# A nanobody at the surface of a DUF3343 protein

The target was a DUF3343 domain-containing protein from Myxococcia.

Target sequence: MSSCDAETPYGVVLFRSVQAALAAEKILAGEKIAHKLIAVPRHISSNCGFCLRIQWADREAVERLLPAEKLGVEGIVPL

Starting nanobody, numbered sequentially along its chain: EVQLVESGGGLVQAGGSLRLSCVASGIIIEDHAMAWYRQPPGNERDWVATILEDVAEYADSVKGRFTVSRDNAKNTLYLQMNSLEPEDTATYYCWDHDNYIWGQGTLVTVSS

In silico complex, binder last:
Amino acid sequence: MSSCDAETPYGVVLFRSVQAALAAEKILAGEKIAHKLIAVPRHISSNCGFCLRIQWADREAVERLLPAEKLGVEGIVPL
Amino acid sequence: EVQLVESGGGLVQAGGSLRLSCVASGIIIEDHAMAWYRQPPGNERDWVATILEDVAEYADSVKGRFTVSRDNAKNTLYLQMNSLEPEDTATYYCWDHDNYIWGQGTLVTVSS
């Protein structure tokens, strides 16, 4: 693993369900946080086939905006 | 002009089947997240299914009865609806999640 791999600008927010992902997307859009719905990469284990790609620099803000217990967020991992 | 046009709705008896089509023009939908939503009479628009790449996800209420698919050569999204129930009565909308574009809707009425 070269040091360039660690500079990837993205992470993915994993969800229990697509409905959770869609609800989270509305929140992030309202807060003007860049995001995109994508298929979960094959090397990442998830209960839902879709996740939200975010800028990795935004991960702490996203964690505060998307409390896991209310929105079915299963984690945020680097892409 | 970018446009999504749904068709295939109609009146069907409970237990029956319908296939909805959504033809896209002005854009290519092959790599887009495409979805079906439905709005029952007097209710809000509810998510039904989403397809992106080879991955499809479904609302629990339709899982096992509905199948979303697409034909990239025809630039068309499909929803195969089997074992229809009166609760499936709604206007069905095609949604391009990548471009934030709705179709005009096609009405499905399921009679008892």

Every structure and every effect on binding described here came from computation, not from experiment.

## The CDR loops and target residues E25 and F50

The first variant combined I28D and H97K. Binder I28, in CDR1, had no lasting contact with the target, while H97, in CDR3, hydrogen-bonded to target E25 and lay against L37. As far as binding the target went, the pair was predicted to be highly detrimental, and the starting design remained the parent sequence. No reliable complex emerged. Lysine may have fitted poorly in place of the histidine ring, or aspartate may have disturbed CDR1.

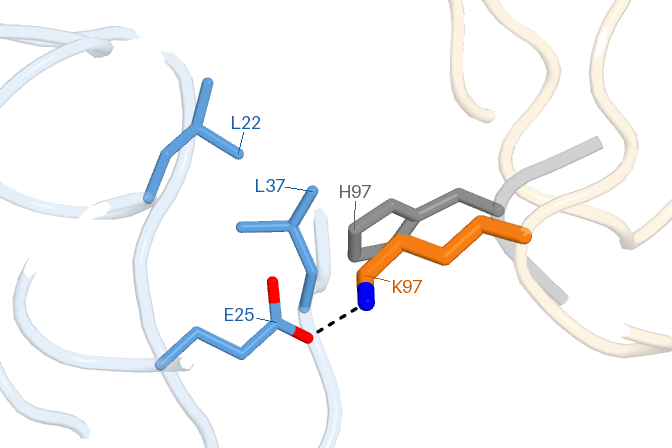
H97K near target L22, E25 and L37, with the old side chain in gray, the new one in orange and target residues in blue. Dashes in these pictures mark polar contacts in a single prediction; the text goes by what most predictions agree on, which may be fewer bonds.

T50I and L52I altered CDR2, where T50 rested on target F50 and L52 on I38, A39 and F50. For this binder, the pair was predicted to help binding, and it entered the parent sequence. I50 still met F50, while I52 exchanged A39 for L37. Replacing a hydroxyl with hydrocarbon plausibly suited this nonpolar patch, although neither mutation was isolated. Binder V55 lost its contact with target G49, and D98 its salt bridge to K36.

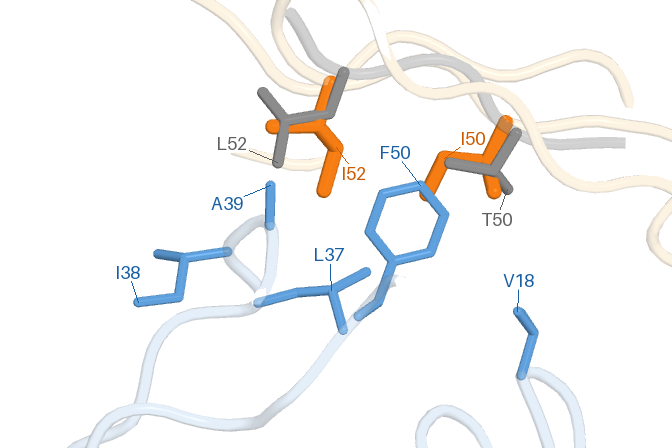
T50I and L52I beside target V18, L37, I38, A39 and F50.

D98N removed the charge from a CDR3 residue that now only grazed target K36. Relative to the parent sequence, it did not appreciably alter the predicted association and was not retained. N98 made no persistent contact, and binder V55 gained one with A39. The charge at position 98 apparently contributed little.

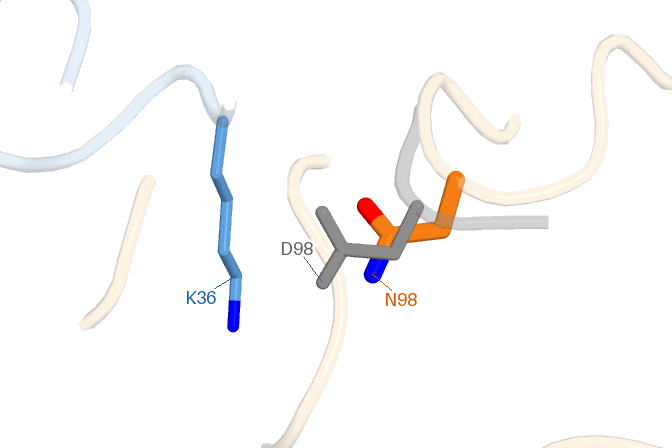
D98N near target K36.

The next variant carried E57F and H97V. Binder E57 lay against target V18 and F50, and H97 still engaged E25 and L37. In the prediction, this combination was severely detrimental to binding and was set aside. The model could not place the binder with confidence. Valine could not have supplied the hydrogen bond to E25, and phenylalanine may have crowded its site, but the two effects could not be separated.

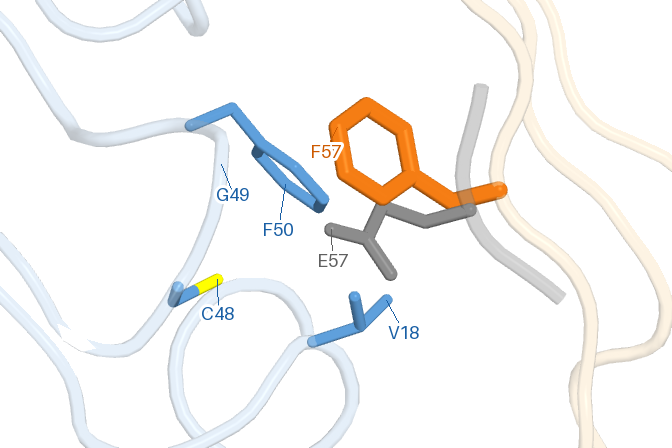
E57F beside target V18, C48, G49 and F50.

I52V was paired with A59S. Binder I52 contacted target L37, I38 and F50, and A59 brushed Q19. These mutations were expected to hinder binding, so the parent sequence stood. V52 kept the same partners, while S59 had no stable contact. A shorter side chain might have filled the patch less snugly, but the contacts gave no clear explanation.

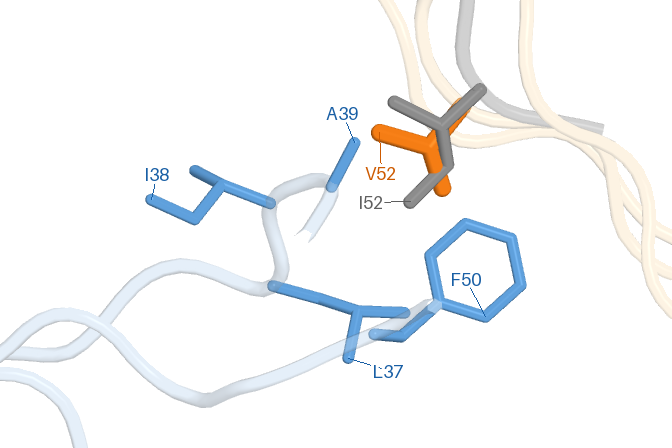
I52V against target L37, I38, A39 and F50.

A56I and Y100K changed two marginal residues: binder A56 skimmed target F50, and Y100 skimmed E25 and H35. Together they strengthened the modelled association, and both were carried forward. K100 formed a salt bridge with E25, a likely source of the gain. I56 remained peripheral, but neighbouring V55 gained contacts with A39 and G49, so a subtle adjustment of CDR2 may also have contributed.

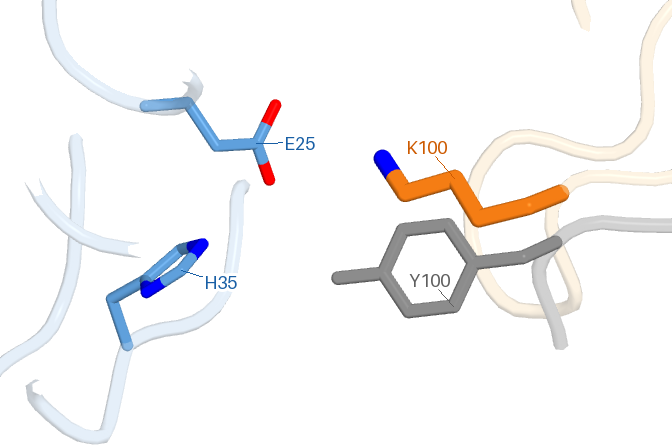
Y100K near target E25 and H35.

## CDR2 along the target's strands and G49 loop

I52V was next combined with E57I. Binder I52 lay against target L37, I38 and F50; E57 touched V18 and F50 and hydrogen-bonded to the backbone of G49. For binding the target, the pair was computed to be neutral and was not adopted. V52 lost L37, and I57 met V18, G49 and F50 without the hydrogen bond. Binder V55 lost G49, but I50 reached L22 and D98 regained its salt bridge to K36, so gains may have offset losses.

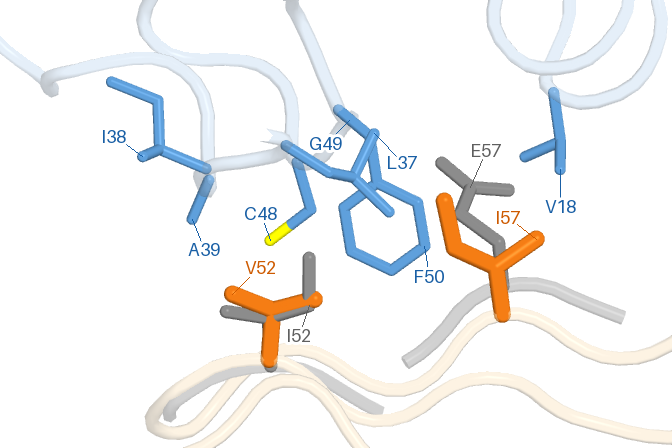
I52V and E57I among target V18, L37, I38, A39, C48, G49 and F50.

I52L and E57W replaced the same two residues, which met the target's L37 strand and G49 loop, respectively. This variant was predicted to hinder binding greatly and was dropped. L52 lacked the L37 contact, W57 lay against V18, G49 and F50 with no hydrogen bond, and binder V55 shifted from A39 to C48. Since isoleucine had been accommodated at position 57, the bulky indole was a plausible cause, although the return to leucine may have added to the cost.

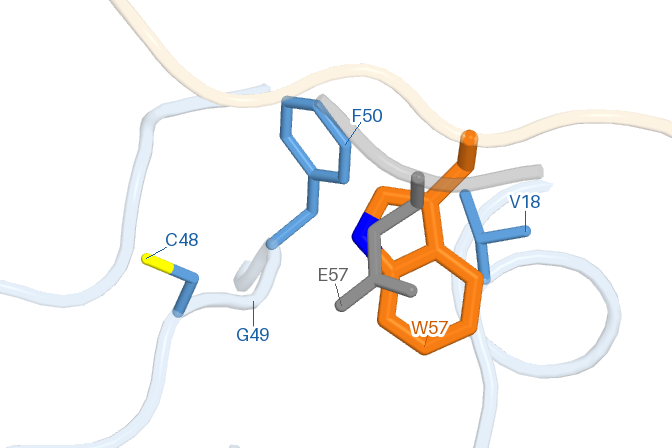
E57W beside target V18, C48, G49 and F50.

Another variant joined I50L with V55A. Binder I50 contacted target F50, while V55 spanned A39, G49 and F50. The predicted association was essentially unchanged, and the parent sequence was kept. L50 additionally reached L37, whereas A55 retained only F50. Extra nonpolar contact at one position may have balanced its loss at the other.

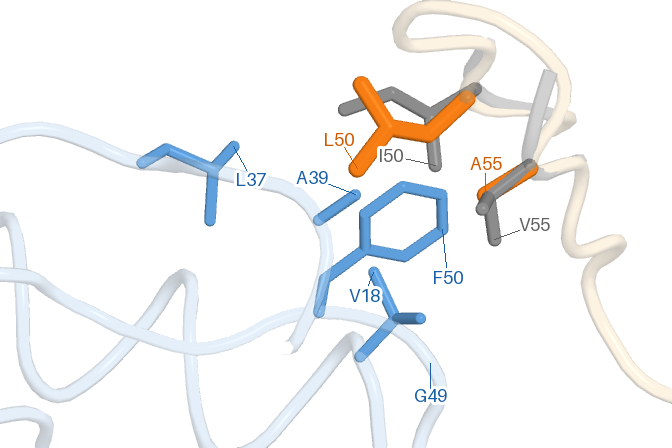
I50L and V55A near target V18, L37, A39, G49 and F50.

V55L alone lengthened the side chain that met target A39, G49 and F50. As far as modelled binding went, it was detrimental, and valine stayed. L55 kept G49 and F50 but lost A39. Both residues are hydrophobic, so shape probably mattered, with the compact valine fitting better between strand and loop.

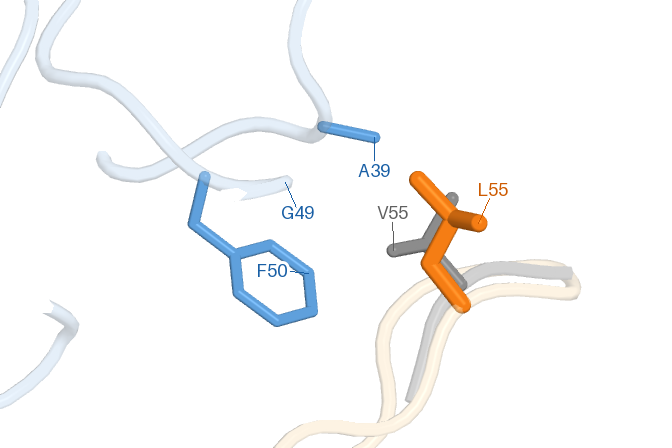
V55L beside target A39, G49 and F50.

## The E25 helix and the adjoining nonpolar patch

D98N was then combined with K100F. Binder D98 made glancing contact with target K36, and K100 formed the salt bridge to E25. The pair was expected to hinder binding severely and was not kept. N98 still grazed K36, while F100 only brushed E25, A29 and H35. Binder V55 also lost A39, and E57 its backbone hydrogen bond. Because D98N had been neutral in an earlier background, exchanging the lysine's charge for an aromatic ring was the likelier cause.

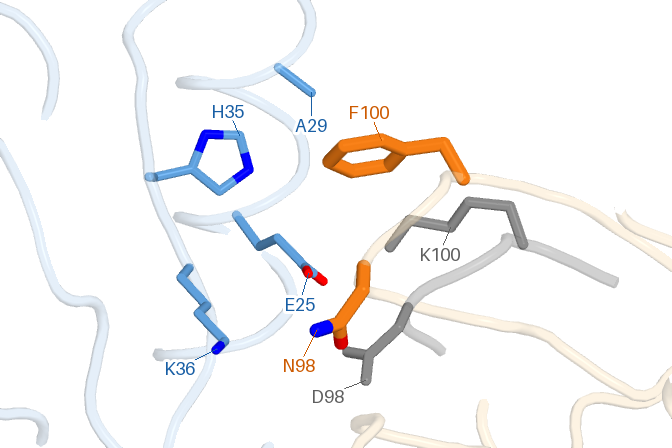
D98N and K100F near target E25, A29, H35 and K36.

H97R replaced the histidine that hydrogen-bonded to target E25 and rested on L37. Relative to the parent sequence, it weakened the predicted association, and histidine was retained. R97 formed a salt bridge with E25 and kept L37, and binder I50 gained L22, but K100 lost its own bridge. The two cations apparently competed for one carboxylate, which histidine and lysine had been able to share.

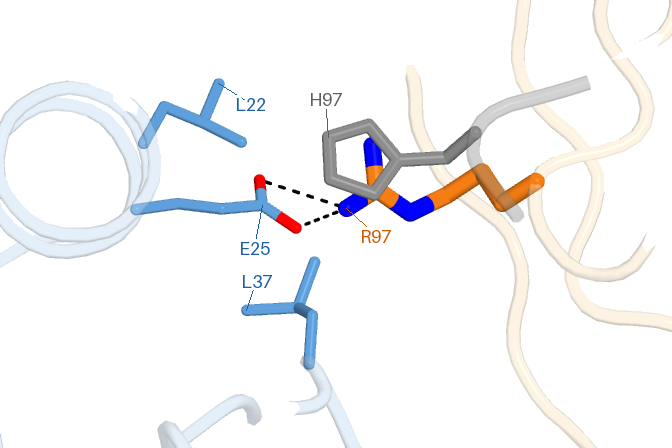
H97R beside target L22, E25 and L37.

I50W and E57I were tested together. Binder I50 touched target F50, and E57 touched V18 and F50 while bonding to the G49 backbone. Their computed effect on binding was neutral, and neither was carried forward. W50 spread across L22, L37 and F50, and I57 met V18, G49 and F50. However, binder W47 lost L22, V55 traded G49 for C48, and K100 lost its salt bridge. The larger ring seemed to redistribute contacts without a net benefit.

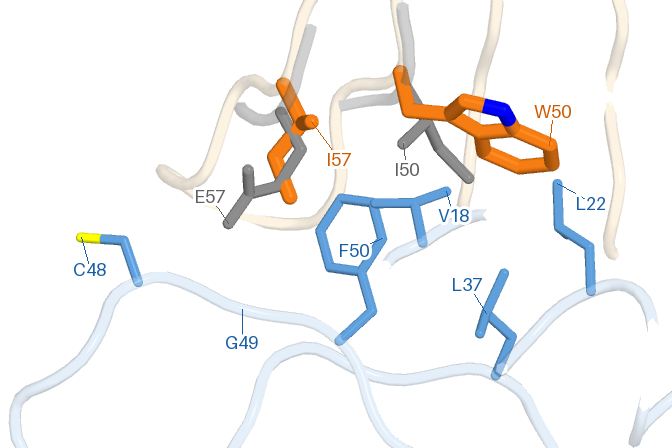
I50W and E57I among target V18, L22, L37, C48, G49 and F50.

I52F put an aromatic ring where isoleucine contacted target L37, I38 and F50. For this binder, it was predicted to hinder binding and was discarded. F52 met A39 and F50 but neither L37 nor I38. Binder V55 lost A39 and E57 lost its hydrogen bond, suggesting that the rigid ring displaced neighbouring parts of CDR2.

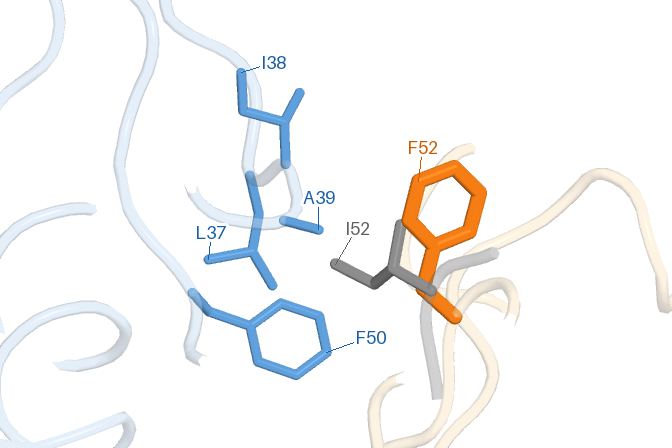
I52F against target L37, I38, A39 and F50.

## CDR2 and the rim of the interface

I56L and D98G affected binder residues that only skimmed target F50 and K36, respectively. The modelled association weakened, leaving the parent sequence in place. L56 remained at the edge of F50, and G98 had no lasting contact. Such small contact changes did not explain the result; glycine may have loosened CDR3, or leucine may have altered the shape of CDR2.

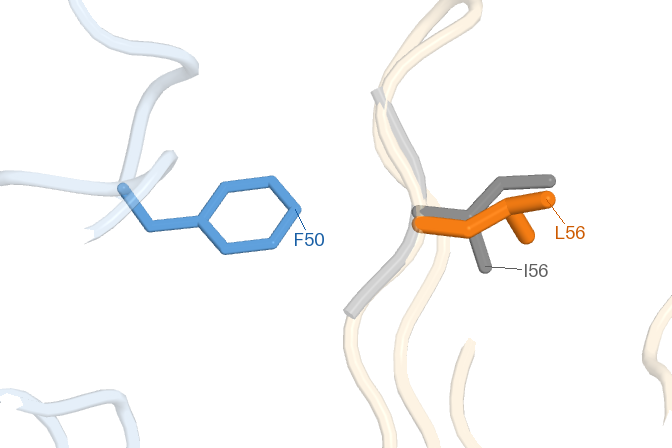
I56L near target F50.

I56L also appeared with E53V. Binder E53 brushed target A39, much as I56 brushed F50. In terms of predicted binding, this pair was detrimental and was not adopted. V53 made no persistent contact, and L56 stayed marginal. The shared I56L raised the possibility that a beta-branched residue better supported the loop, but it was never tested alone.

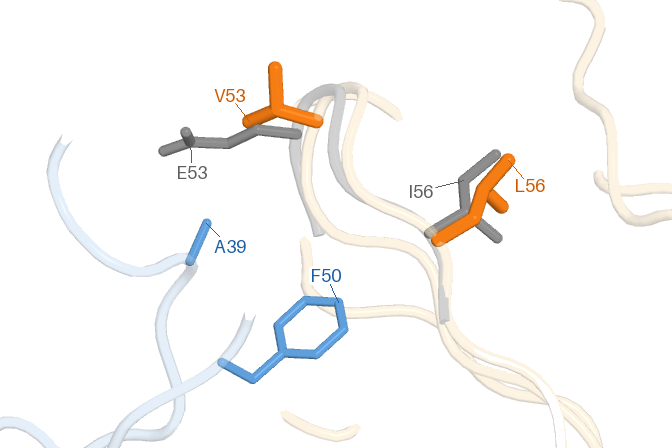
E53V and I56L near target A39 and F50.

A59F enlarged a binder residue that had no consistent target contact in the parent sequence. It was predicted to help binding and was carried forward. F59 itself only grazed target Q19, but binder I50 gained L22 and I52 gained A39. The benefit therefore seemed largely indirect, perhaps because the ring seated CDR2 more closely against the nonpolar patch.

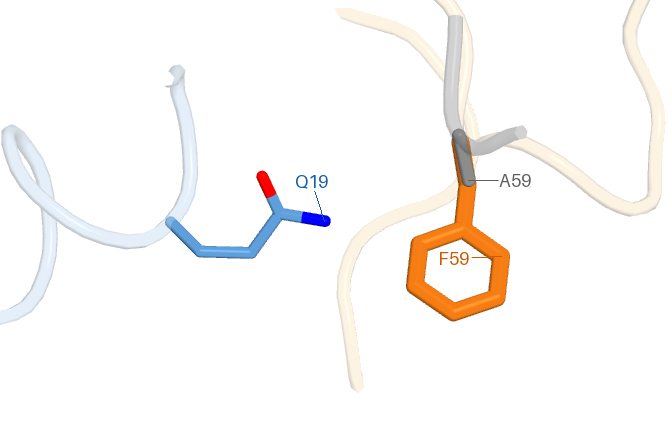
A59F near target Q19.

V55F was coupled with E57G. Binder V55 contacted target A39, G49 and F50, while E57 lay against V18 and F50 and hydrogen-bonded to G49. The pair greatly weakened the computed association and was set aside. F55 kept valine's partners, but G57 lost the hydrogen bond and scarcely reached V18 or F50, and binder I50 lost L22. Removing the side chain at 57 probably left a gap, and the ring at 55 may have added strain.

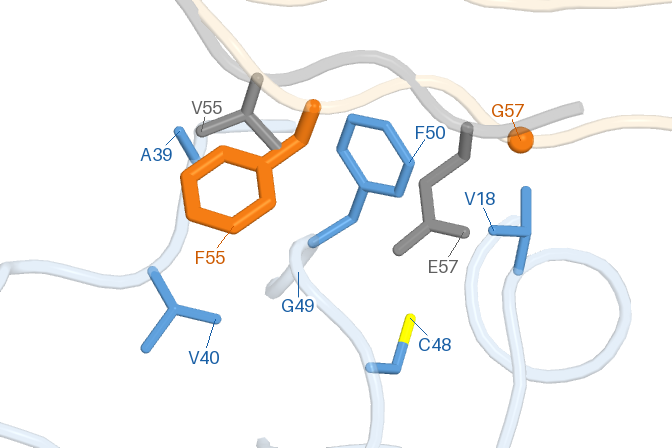
V55F and E57G among target V18, A39, V40, C48, G49 and F50.

V55N and E57Y replaced the same valine and glutamate, both in contact with target F50 and the G49 loop. As far as binding went, the prediction was strongly detrimental, and the parent sequence was unchanged. N55 merely brushed A39 and F50, while Y57 kept V18 and F50 without the hydrogen bond. A polar amide probably suited the nonpolar site poorly, and tyrosine may have been too bulky at 57.

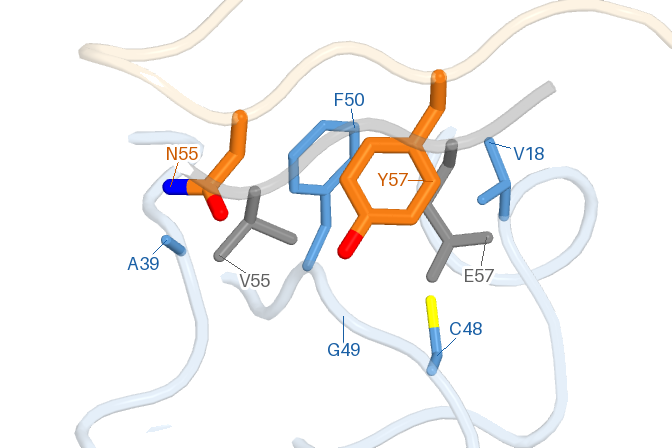
V55N and E57Y beside target V18, A39, C48, G49 and F50.

## The assembled interface

The best design carried T50I, L52I, A56I, A59F and Y100K. Its interface was modelled with confidence, and its predicted binding was far better than that of the starting nanobody.

Final sequence: EVQLVESGGGLVQAGGSLRLSCVASGIIIEDHAMAWYRQPPGNERDWVAIIIEDVIEYFDSVKGRFTVSRDNAKNTLYLQMNSLEPEDTATYYCWDHDNKIWGQGTLVTVSS

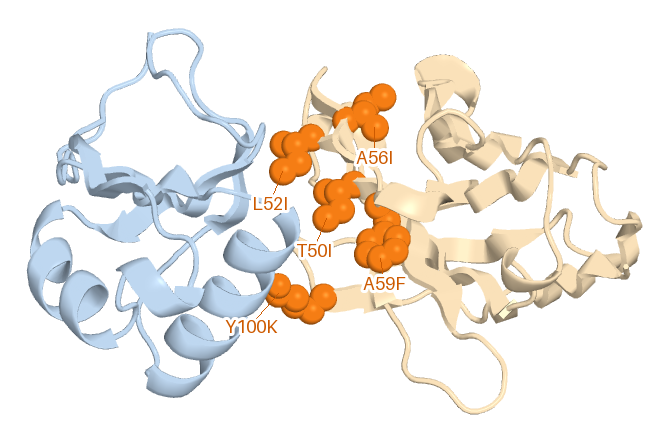
The final complex, with the target in pale blue, the binder in pale orange and side chains that differ from the start as orange spheres.

The predictions favored a well-fitted nonpolar surface around target F50. Binder I50 covered L22 and F50, I52 covered L37 through A39 as well as F50, and V55 lay against A39, G49 and F50. Framework W47, never varied, met V18, Q19 and L22. Position 50 accepted larger hydrophobic residues in paired mutations, whereas 52 and 55 did best with beta-branched side chains. At the rim, F59 was favored over alanine, and I56 was worth preserving.

Among polar contacts, the predictions favored H97 and K100 sharing target E25, and E57 bonding to the G49 backbone, although isoleucine was tolerated at 57 in combination. The charge of binder D98 appeared dispensable. The choices to avoid were arginine at 97, phenylalanine at 52 and leucine at 55 and, on the less direct evidence of paired mutations, other replacements of H97, loss of the lysine at 100, a polar residue at 55, and glycine or an aromatic ring at 57.